Questions on a binder for an ASCH domain-containing protein from Vibrio

The target is an ASCH domain-containing protein from Vibrio, and the binder is an 89-residue miniprotein. Every verdict on binding here is a prediction drawn from a scored computer model of the interface; the structures are computed too, and nothing was measured.

Target sequence: MNTTLQTPKLHNVKIKPEYLNAVVDGKKNFEIRKNDRGYRVGDRVRMSDGDRFVIVRIKYITDYAQTDNHIVFSFDWIQGGIEQIRKQDEAPKMGADSSMKAFVLCQDCLKVMHYTHERHNEDEFCTCGGQLCGCDDCQSEAAKRVVSGAKVFV

Starting binder sequence: NEIDEIFSRLSPKDRDNVIVFIEQIRDYVNQEEDDEDYLSPEYAGKMLITVFEKQFGLSLREALIILEALDDDAMSKVKEYMRKELEKQ

A model of the two together, with the target as the first chain:
């Protein structure tokens, strides 16, 4: 039996920018966290440094290396983006099983732009002449580039 | 040398994760004790020993070799705890 009786939880946590960089670069696929939130396999964790965020899914939680106060869990990348400056208290609504699109990615020069209906549906092109794509794979790639410091063009 | 031999047995992903795990432990041990992220040297040492064995397949001796090579004095109490644990074997 899988975990059909409970829905996965979303945990919001802070992370230092250098550790966020390591997550995006694929050099860090685990977290050491205070054991006070009921982390479970399949839960999502939104890690923010105040400017950027990533969302990961907990792959396993160790039943070893537990302390009175801390646990270790590993995770897989889901998504990421830029924190919205307008309110800082509102997380972007990406990766929550909705098909919300945040970006389009140029297929030629890999420039990242904010998604608009016109860019996706009206054959708008990048300034380099390349096609723009907002499919799920391109959303994931664009998010990784943005979290790594790529500019998002409006 | 011994460090190169140990790392040669790890995947590139595991090498990166070992290094970042050590860096995060160092950061947490050096927090103020009332900080949410603080780890005591004893807990940090227990965590390093167990994670290195179970996650990375590295013995306590190998973990100490890596720590001695990668850390200056920032984790001296953690290394002292681990040396004492090694002597109990």

In the starting model, two binder helices and the loop between them cover the target. On helix 2, Phe21, Gln24, Ile25 and Tyr28 rest against the target's Ile32, Asn17 hydrogen-bonds to the target's Asn29, and Asp27 forms a salt bridge with the target's Lys16. In the loop, Leu39 lies on the target's His70, while Glu36 sits near the target's Asp36, a like charge. On helix 3, Met47 reaches the target's Ile32 and Val72, Thr50 and Lys54 lean on its Tyr64, and Gln55 hydrogen-bonds to its Tyr60. This design is the first template. Each round changes the current template, which is replaced only when a variant is predicted to be better.

Q: Thinking about Asp37 to Asn for the binder. Worth it?

A: Not for binding; no real change is expected, and the template stays. Residue 37 is in the loop, where Asp and Asn alike only graze the target's His70. Removing a charge probably matters little at so slight a contact.

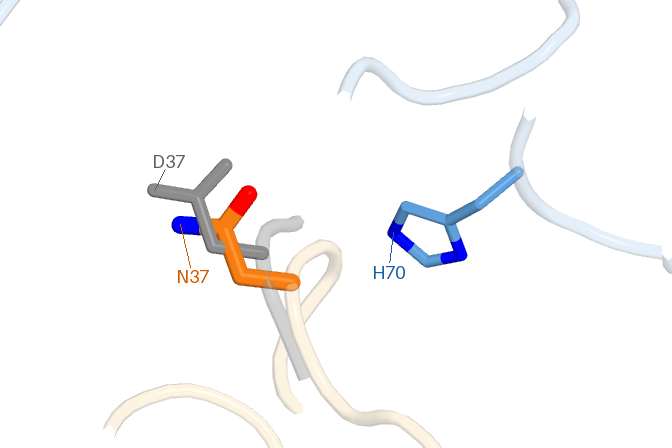
The Asp37 to Asn change near the target's His70, with the old side chain in gray, the new one in orange and the target's residues in blue. Only one of the repeated predictions is pictured each time, with dashes for its possible hydrogen bonds; the text follows the consensus of the predictions, so the two can differ.

Q: I would be grateful to learn whether the variant with Asp27 to Trp, Thr50 to Tyr and Val51 to Trp is expected to keep, gain or lose binding to the target.

A: It is likely to gain binding, and all three changes enter the template. On helix 2, Trp27 gives up the salt bridge with the target's Lys16. On helix 3, Tyr50 adds a hydrogen bond to the target's Tyr60 and also packs against Thr62, while Trp51 spreads over Phe30, Tyr60, Val72, Phe73 and Ser74, where Val51 had only light contact. The larger aromatic surface on helix 3 may outweigh the lost charge pair, though the changes were not tested apart.

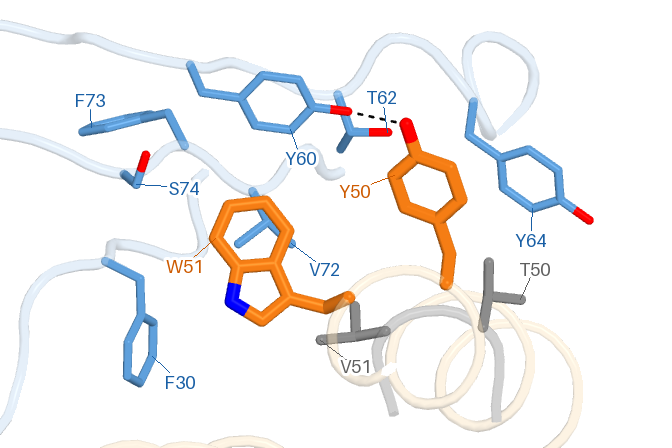
The Val51 to Trp and Thr50 to Tyr changes, with the target's Phe30, Tyr60, Thr62, Tyr64, Val72, Phe73 and Ser74.

Q: Describe how the variant with Phe21 to Met, Tyr43 to Glu, Met47 to Leu and Lys54 to Gln binds the target compared with the template.

A: It is predicted to bind far more weakly, so none of the four is kept. In the template, Phe21 and Met47 fill the greasy area around the target's Ile32 and Val72, Tyr43 hydrogen-bonds to the backbone of His70, and Lys54 has only a faint contact with Tyr60. The variant's model has no dependable placement, so its new contacts can't be read, and the loss can't be pinned on any one change.

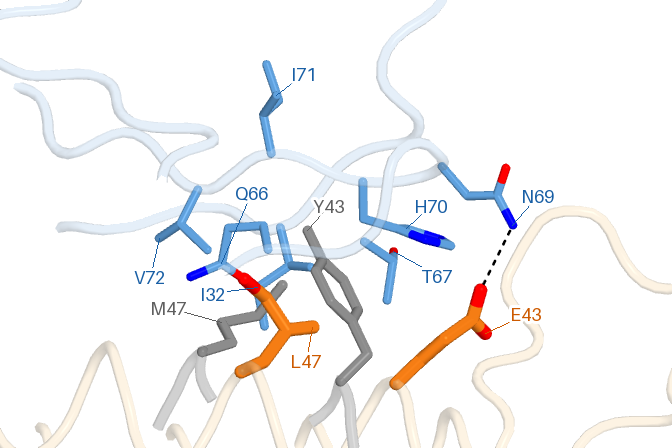
The Tyr43 to Glu and Met47 to Leu changes, with the target's Ile32, Gln66, Thr67, Asn69, His70, Ile71 and Val72.

Q: What happens to affinity for the target when Ile25 to Thr is introduced into the binder?

A: Affinity is predicted to fall steeply, and the template stands. Ile25, on helix 2, packs against the target's Ile32. Thr is smaller and more polar, so it probably makes a poorer partner for that greasy side chain. This change was made alone, so the predicted loss belongs to it, even though the variant's own pose is unreliable.

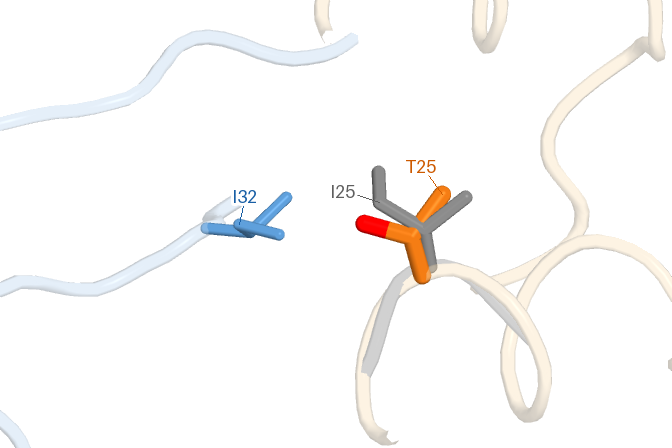
The Ile25 to Thr change, laid onto the earlier design's pose, with the target's Ile32.

Q: Rank the variant with Lys13 to Gln, Tyr43 to Val and Met47 to Ser against the template: which is expected to bind the target more strongly?

A: The template is, by a wide margin, and it remains. Lys13 merely brushes the target's Gly26, but Tyr43 packs around Ala65, Asp68 and His70, and Met47 covers Ile32, His70 and Val72. Ser47 is small and polar, which probably suits that greasy patch badly. Again the model gives no trustworthy pose, and the three effects can't be separated.

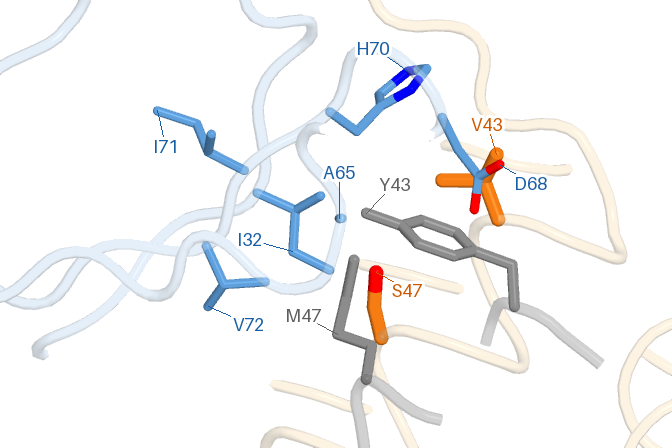
The Tyr43 to Val and Met47 to Ser changes, with the target's Ile32, Ala65, Asp68, His70, Ile71 and Val72.

Q: Thinking about Tyr28 to Gln for the binder. Worth it?

A: Probably, yes. A gain in binding is predicted, and Gln28 joins the template. Tyr28, on helix 2, packs on the target's Ile32 and hydrogen-bonds to its backbone; Gln28 keeps the packing but loses the bond. Around it, Gln24 and Leu39 now reach Ile32, and the backbone of Glu36 hydrogen-bonds to His70, although Met47 lets go of Ile32 and His70. The less bulky side chain may leave room for its neighbors to settle.

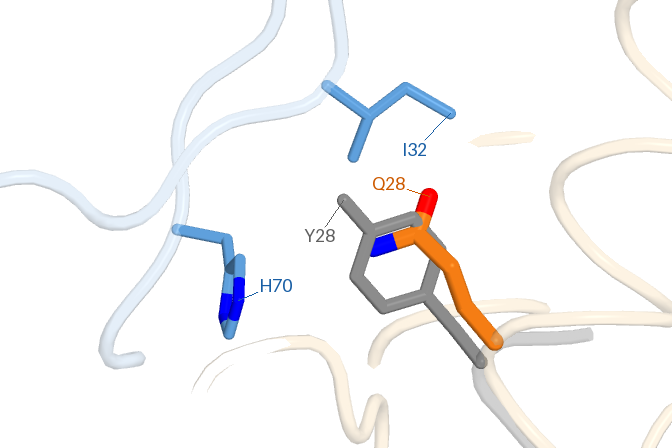
The Tyr28 to Gln change, with the target's Ile32 and His70.

Q: I would be grateful to learn whether the Gln24 to Lys variant is expected to keep, gain or lose binding to the target.

A: It is likely to lose a great deal of binding, and the template is unchanged. Gln24 packs among the target's Tyr19, Phe30 and Ile32 and hydrogen-bonds to Lys28. Lys24 would bring a second positive charge close to Lys28, and repulsion is the likely problem. No reliable pose comes with the variant to confirm this.

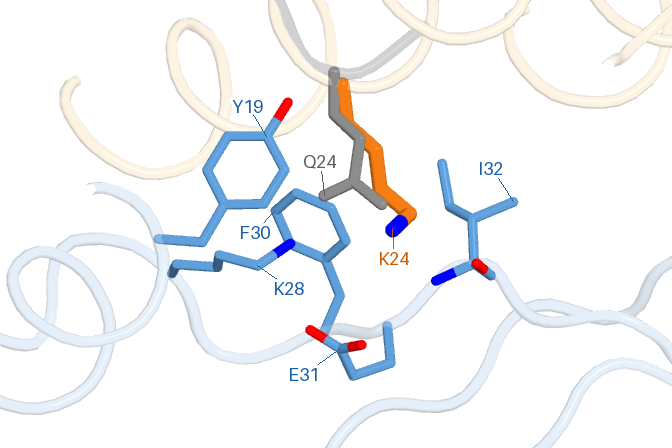
The Gln24 to Lys change, laid onto the earlier design's pose, with the target's Tyr19, Lys28, Phe30, Glu31 and Ile32.

Q: Describe how the variant with Trp51 to Ser, Gln55 to Met and Ala74 to Ser binds the target compared with the template.

A: It is predicted to bind far more weakly, and nothing carries over. Trp51 covers a broad patch from the target's Phe30 to Ser74, whereas Ser51 only grazes Thr62 and Val72. Met55 does gain packing on Phe30 and Tyr60, and residue 74 has no steady contact either way. The lost aromatic surface probably costs more than Met55 returns.

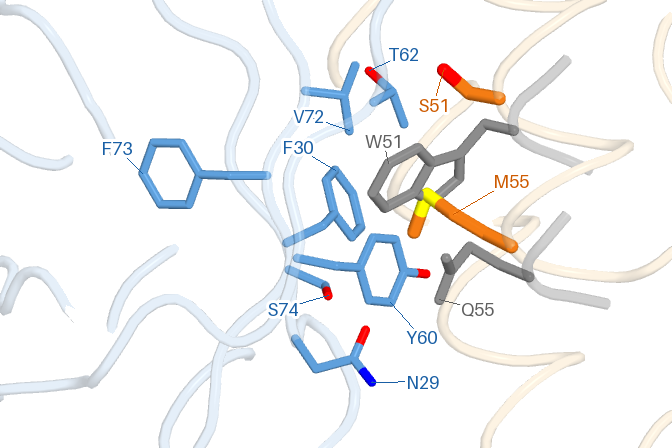
The Trp51 to Ser and Gln55 to Met changes, with the target's Asn29, Phe30, Tyr60, Thr62, Val72, Phe73 and Ser74.

Q: What happens to affinity for the target when Gln24 to Val is introduced into the binder?

A: Affinity is predicted to drop sharply, so Gln24 stays. Val24 still packs on the target's Tyr19 and Phe30 but loses Ile32 and the hydrogen bond to Lys28. Val's side chain can't hydrogen-bond at all, which probably explains much of the fall.

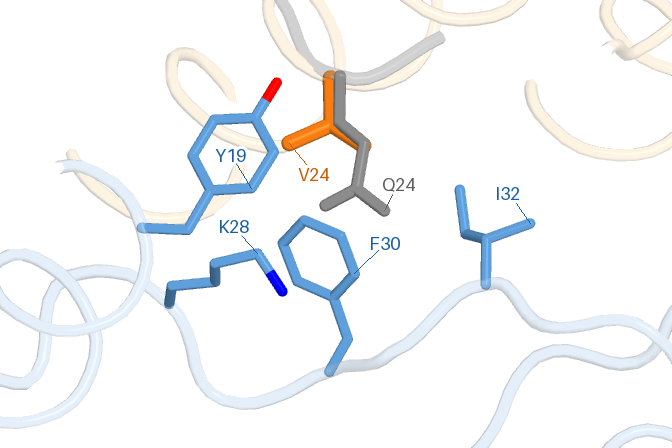
The Gln24 to Val change, with the target's Tyr19, Lys28, Phe30 and Ile32.

Q: Rank the variant with Phe21 to Tyr, Tyr38 to Asn and Trp51 to Ile against the template: which is expected to bind the target more strongly?

A: The template is, and the predicted gap is large. Phe21 packs on the target's Phe30 and Ile32, Trp51 blankets the strands, and Tyr38 barely meets His70. Tyr21 would bring a polar group to a greasy spot, and Ile51 offers less surface than Trp; either could hurt, but the pose is too uncertain to say which does.

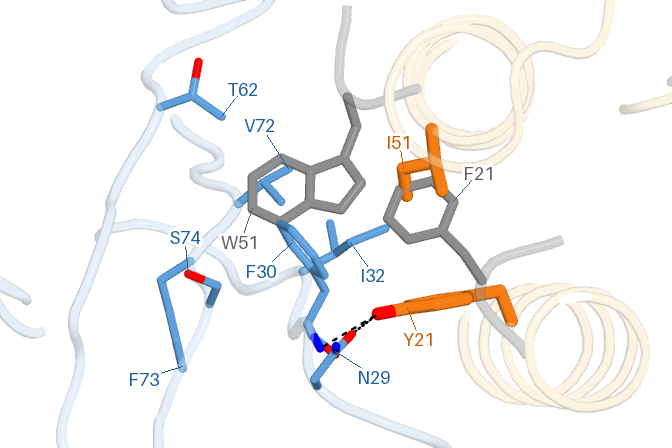
The Trp51 to Ile and Phe21 to Tyr changes, with the target's Asn29, Phe30, Ile32, Thr62, Val72, Phe73 and Ser74.

Q: Thinking about Tyr50 to Phe for the binder. Worth it?

A: Probably not; binding is predicted to fall, and Tyr50 is retained. Phe50 keeps the packing on the target's Thr62 and Tyr64 but loses the hydrogen bond to Tyr60. As only the hydroxyl group is removed, that bond is the likely source of the loss.

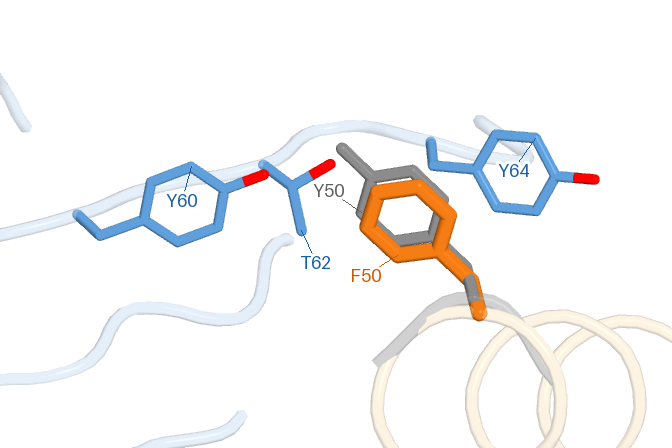
The Tyr50 to Phe change, with the target's Tyr60, Thr62 and Tyr64.

Q: I would be grateful to learn whether the Lys54 to Phe variant is expected to keep, gain or lose binding to the target.

A: It is likely to lose binding, and Lys54 remains in the template. On helix 3, Lys54 scarcely meets the target's Tyr60, while Phe54 packs on it. By contacts alone this should help, so they don't explain the result.

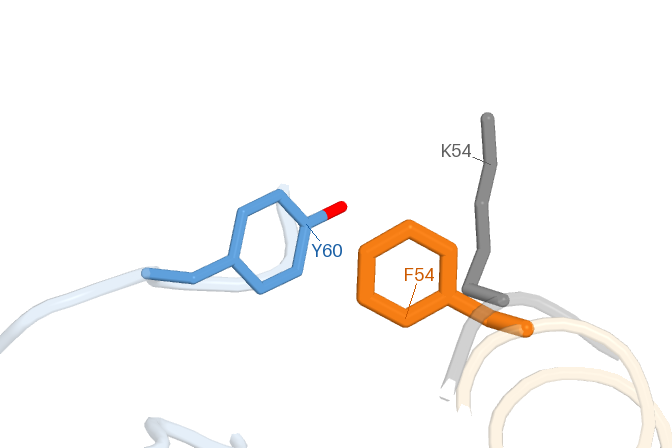
The Lys54 to Phe change, with the target's Tyr60.

Q: Describe how the variant with Phe21 to Ser, Glu36 to Asn and Gln55 to Arg binds the target compared with the template.

A: It is predicted to bind far more weakly, so the template holds. Phe21 packs on the target's Phe30 and Ile32, the backbone of Glu36 hydrogen-bonds to His70, and Gln55 lightly meets Tyr60 and Ser74. Ser21 is too small and polar to replace Phe's greasy surface, a probable contributor, but the shared loss and unreliable pose leave the blame open.

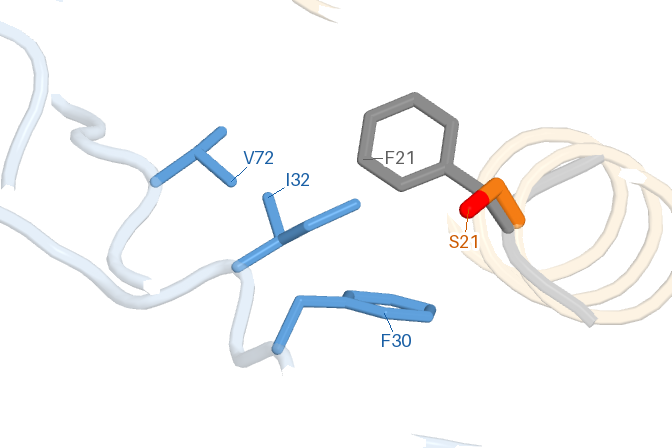
The Phe21 to Ser change, laid onto the earlier design's pose, with the target's Phe30, Ile32 and Val72.

Q: What happens to affinity for the target when Trp27 to Asp, Leu39 to Met, Tyr43 to Glu and Phe56 to Tyr are introduced into the binder together?

A: Affinity is predicted to rise, and all four changes enter the template. Asp27, the residue the starting design had, restores the salt bridge with the target's Lys16 and hydrogen-bonds to Tyr19. Glu43 keeps the hydrogen bond to the backbone of His70 and adds one to its side chain. Met39 stays on His70 but leaves Ile32, Met47 regains both, and residue 56 has no steady contact. The new charged and polar pairings may drive the gain, but no single change can claim it.

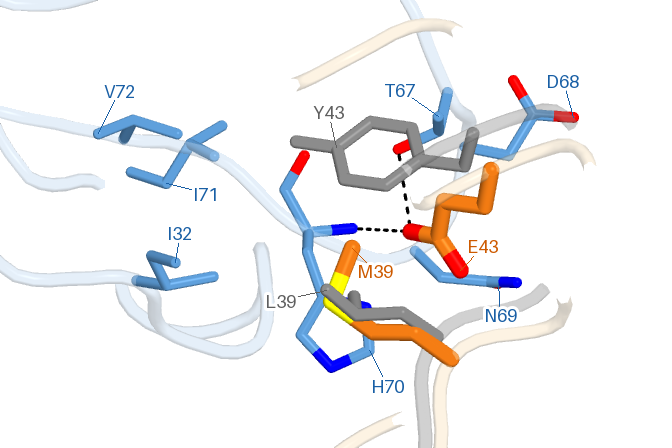
The Tyr43 to Glu and Leu39 to Met changes, with the target's Ile32, Thr67, Asp68, Asn69, His70, Ile71 and Val72.

Q: Rank the variant with Lys13 to Glu, Phe21 to Met, Asp35 to Ala and Trp51 to Ser against the template: which is expected to bind the target more strongly?

A: The template is, by a large predicted margin, and it stays. Ser51 retains only a faint touch on the target's Val72, and Met21 keeps Phe30 but loses Ile32 and Val72. Hydrogen bonds from Asn17, Glu36 and Glu43 vanish as well, and Asp27 now lies near the target's Glu18, a like charge. Lost greasy surface is a likely cause, shared among changes that can't be separated.

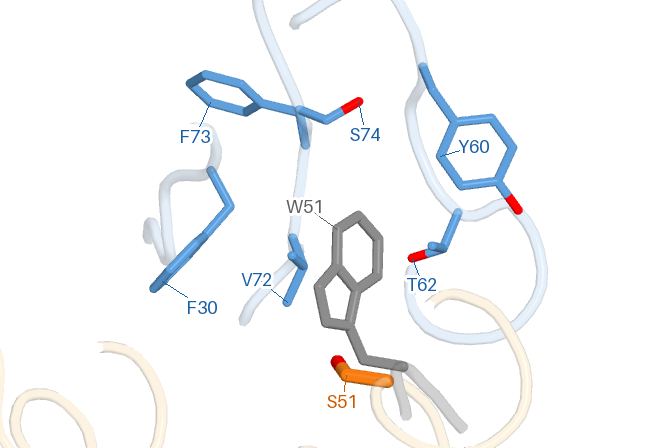
The Trp51 to Ser change, with the target's Phe30, Tyr60, Thr62, Val72, Phe73 and Ser74.

Q: Thinking about Lys13 to Gln, Asn17 to Asp and Phe21 to Met for the binder. Worth it?

A: Probably not; binding is predicted to fall, and the template is kept. Asp17 gains a hydrogen bond to the side chain of the target's Asn29 but loses the one to Gly26's backbone and its packing on Lys27 and Lys28. Met21 loses Val72, while Gln13 packs on Asn29. The contacts are mixed, so they don't single out a cause.

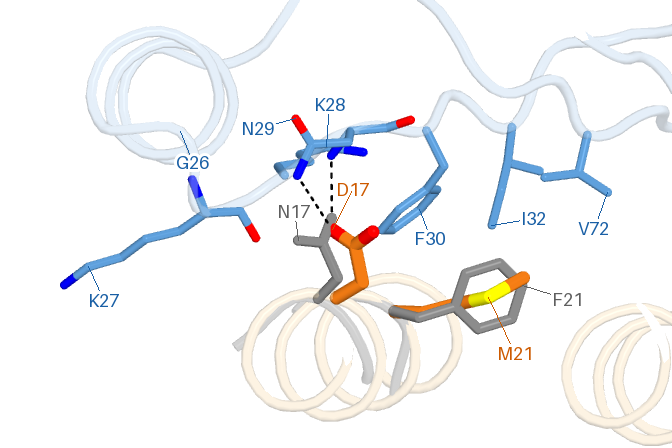
The Asn17 to Asp and Phe21 to Met changes, with the target's Gly26, Lys27, Lys28, Asn29, Phe30, Ile32 and Val72.

Q: I would be grateful to learn whether the variant with Gln28 to Met, Tyr38 to Glu, Glu43 to Pro and Lys46 to Phe is expected to keep, gain or lose binding to the target.

A: It is likely to keep it, about level with the template, which therefore stays. Pro43 loses every contact Glu43 made with the target's Asn69 and His70, and the backbone bond from Glu36 goes too. Phe46 newly packs on Tyr64, Met28 still rests on Ile32, and Glu38 grazes His70 as Tyr38 did. The new aromatic contact may offset the lost polar ones.

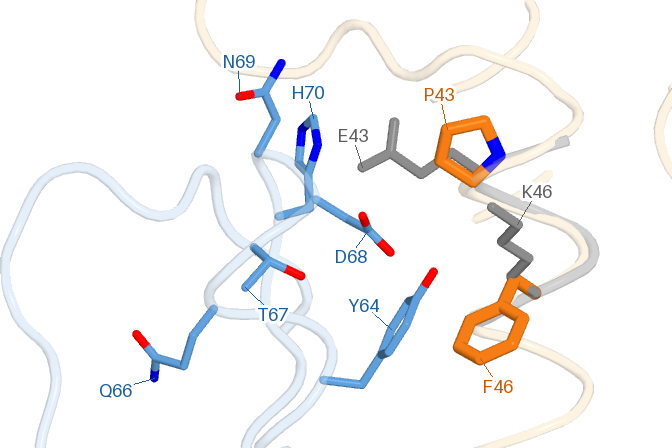
The Glu43 to Pro and Lys46 to Phe changes, with the target's Tyr64, Gln66, Thr67, Asp68, Asn69 and His70.

The best design overall is thus the template set when Asp27, Met39, Glu43 and Tyr56 came in. Against the starting design it carries Tyr28 to Gln, Leu39 to Met, Tyr43 to Glu, Thr50 to Tyr, Val51 to Trp and Phe56 to Tyr, and it is predicted to bind far more strongly.

Final binder sequence: NEIDEIFSRLSPKDRDNVIVFIEQIRDQVNQEEDDEDYMSPEEAGKMLIYWFEKQYGLSLREALIILEALDDDAMSKVKEYMRKELEKQ

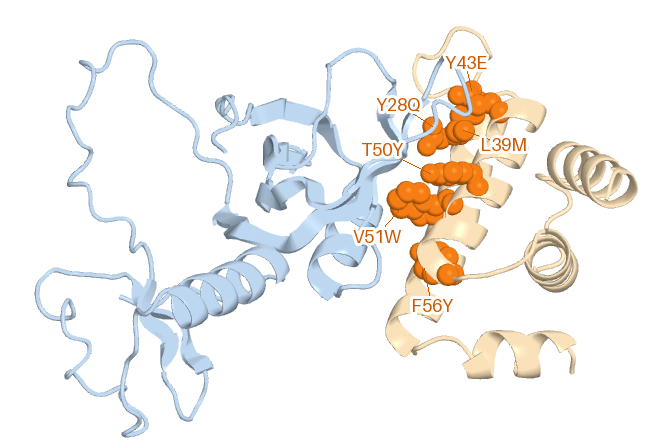
The whole final complex, with the target in pale blue, the binder in pale orange and the side chains that differ from the start as orange spheres.

What does this target want from a binder? The predictions favor a greasy helix 2 face against the target's Phe30 and Ile32: Ile at 25, where Thr alone is costly, and probably Phe at 21, whose replacements lost only in company. Position 24 wants Gln, which can both pack and hydrogen-bond; avoid Lys beside the target's Lys28, and avoid Val. Gln suits 28 better than Tyr. On helix 3, Tyr50 needs its hydroxyl, and a broad Trp at 51 looks valuable, since Ser and Ile appear only in losing combinations. Met47 is probably worth keeping, on similarly shared evidence. Lys54 should not become Phe, for reasons the contacts don't show. Positions 27 and 43 stay open: Asp27 and Trp27 each arrived in a predicted gain, and Glu43 joined both a loss and a gain, while Pro43 came with no net change. More contact alone is no guarantee of a better prediction.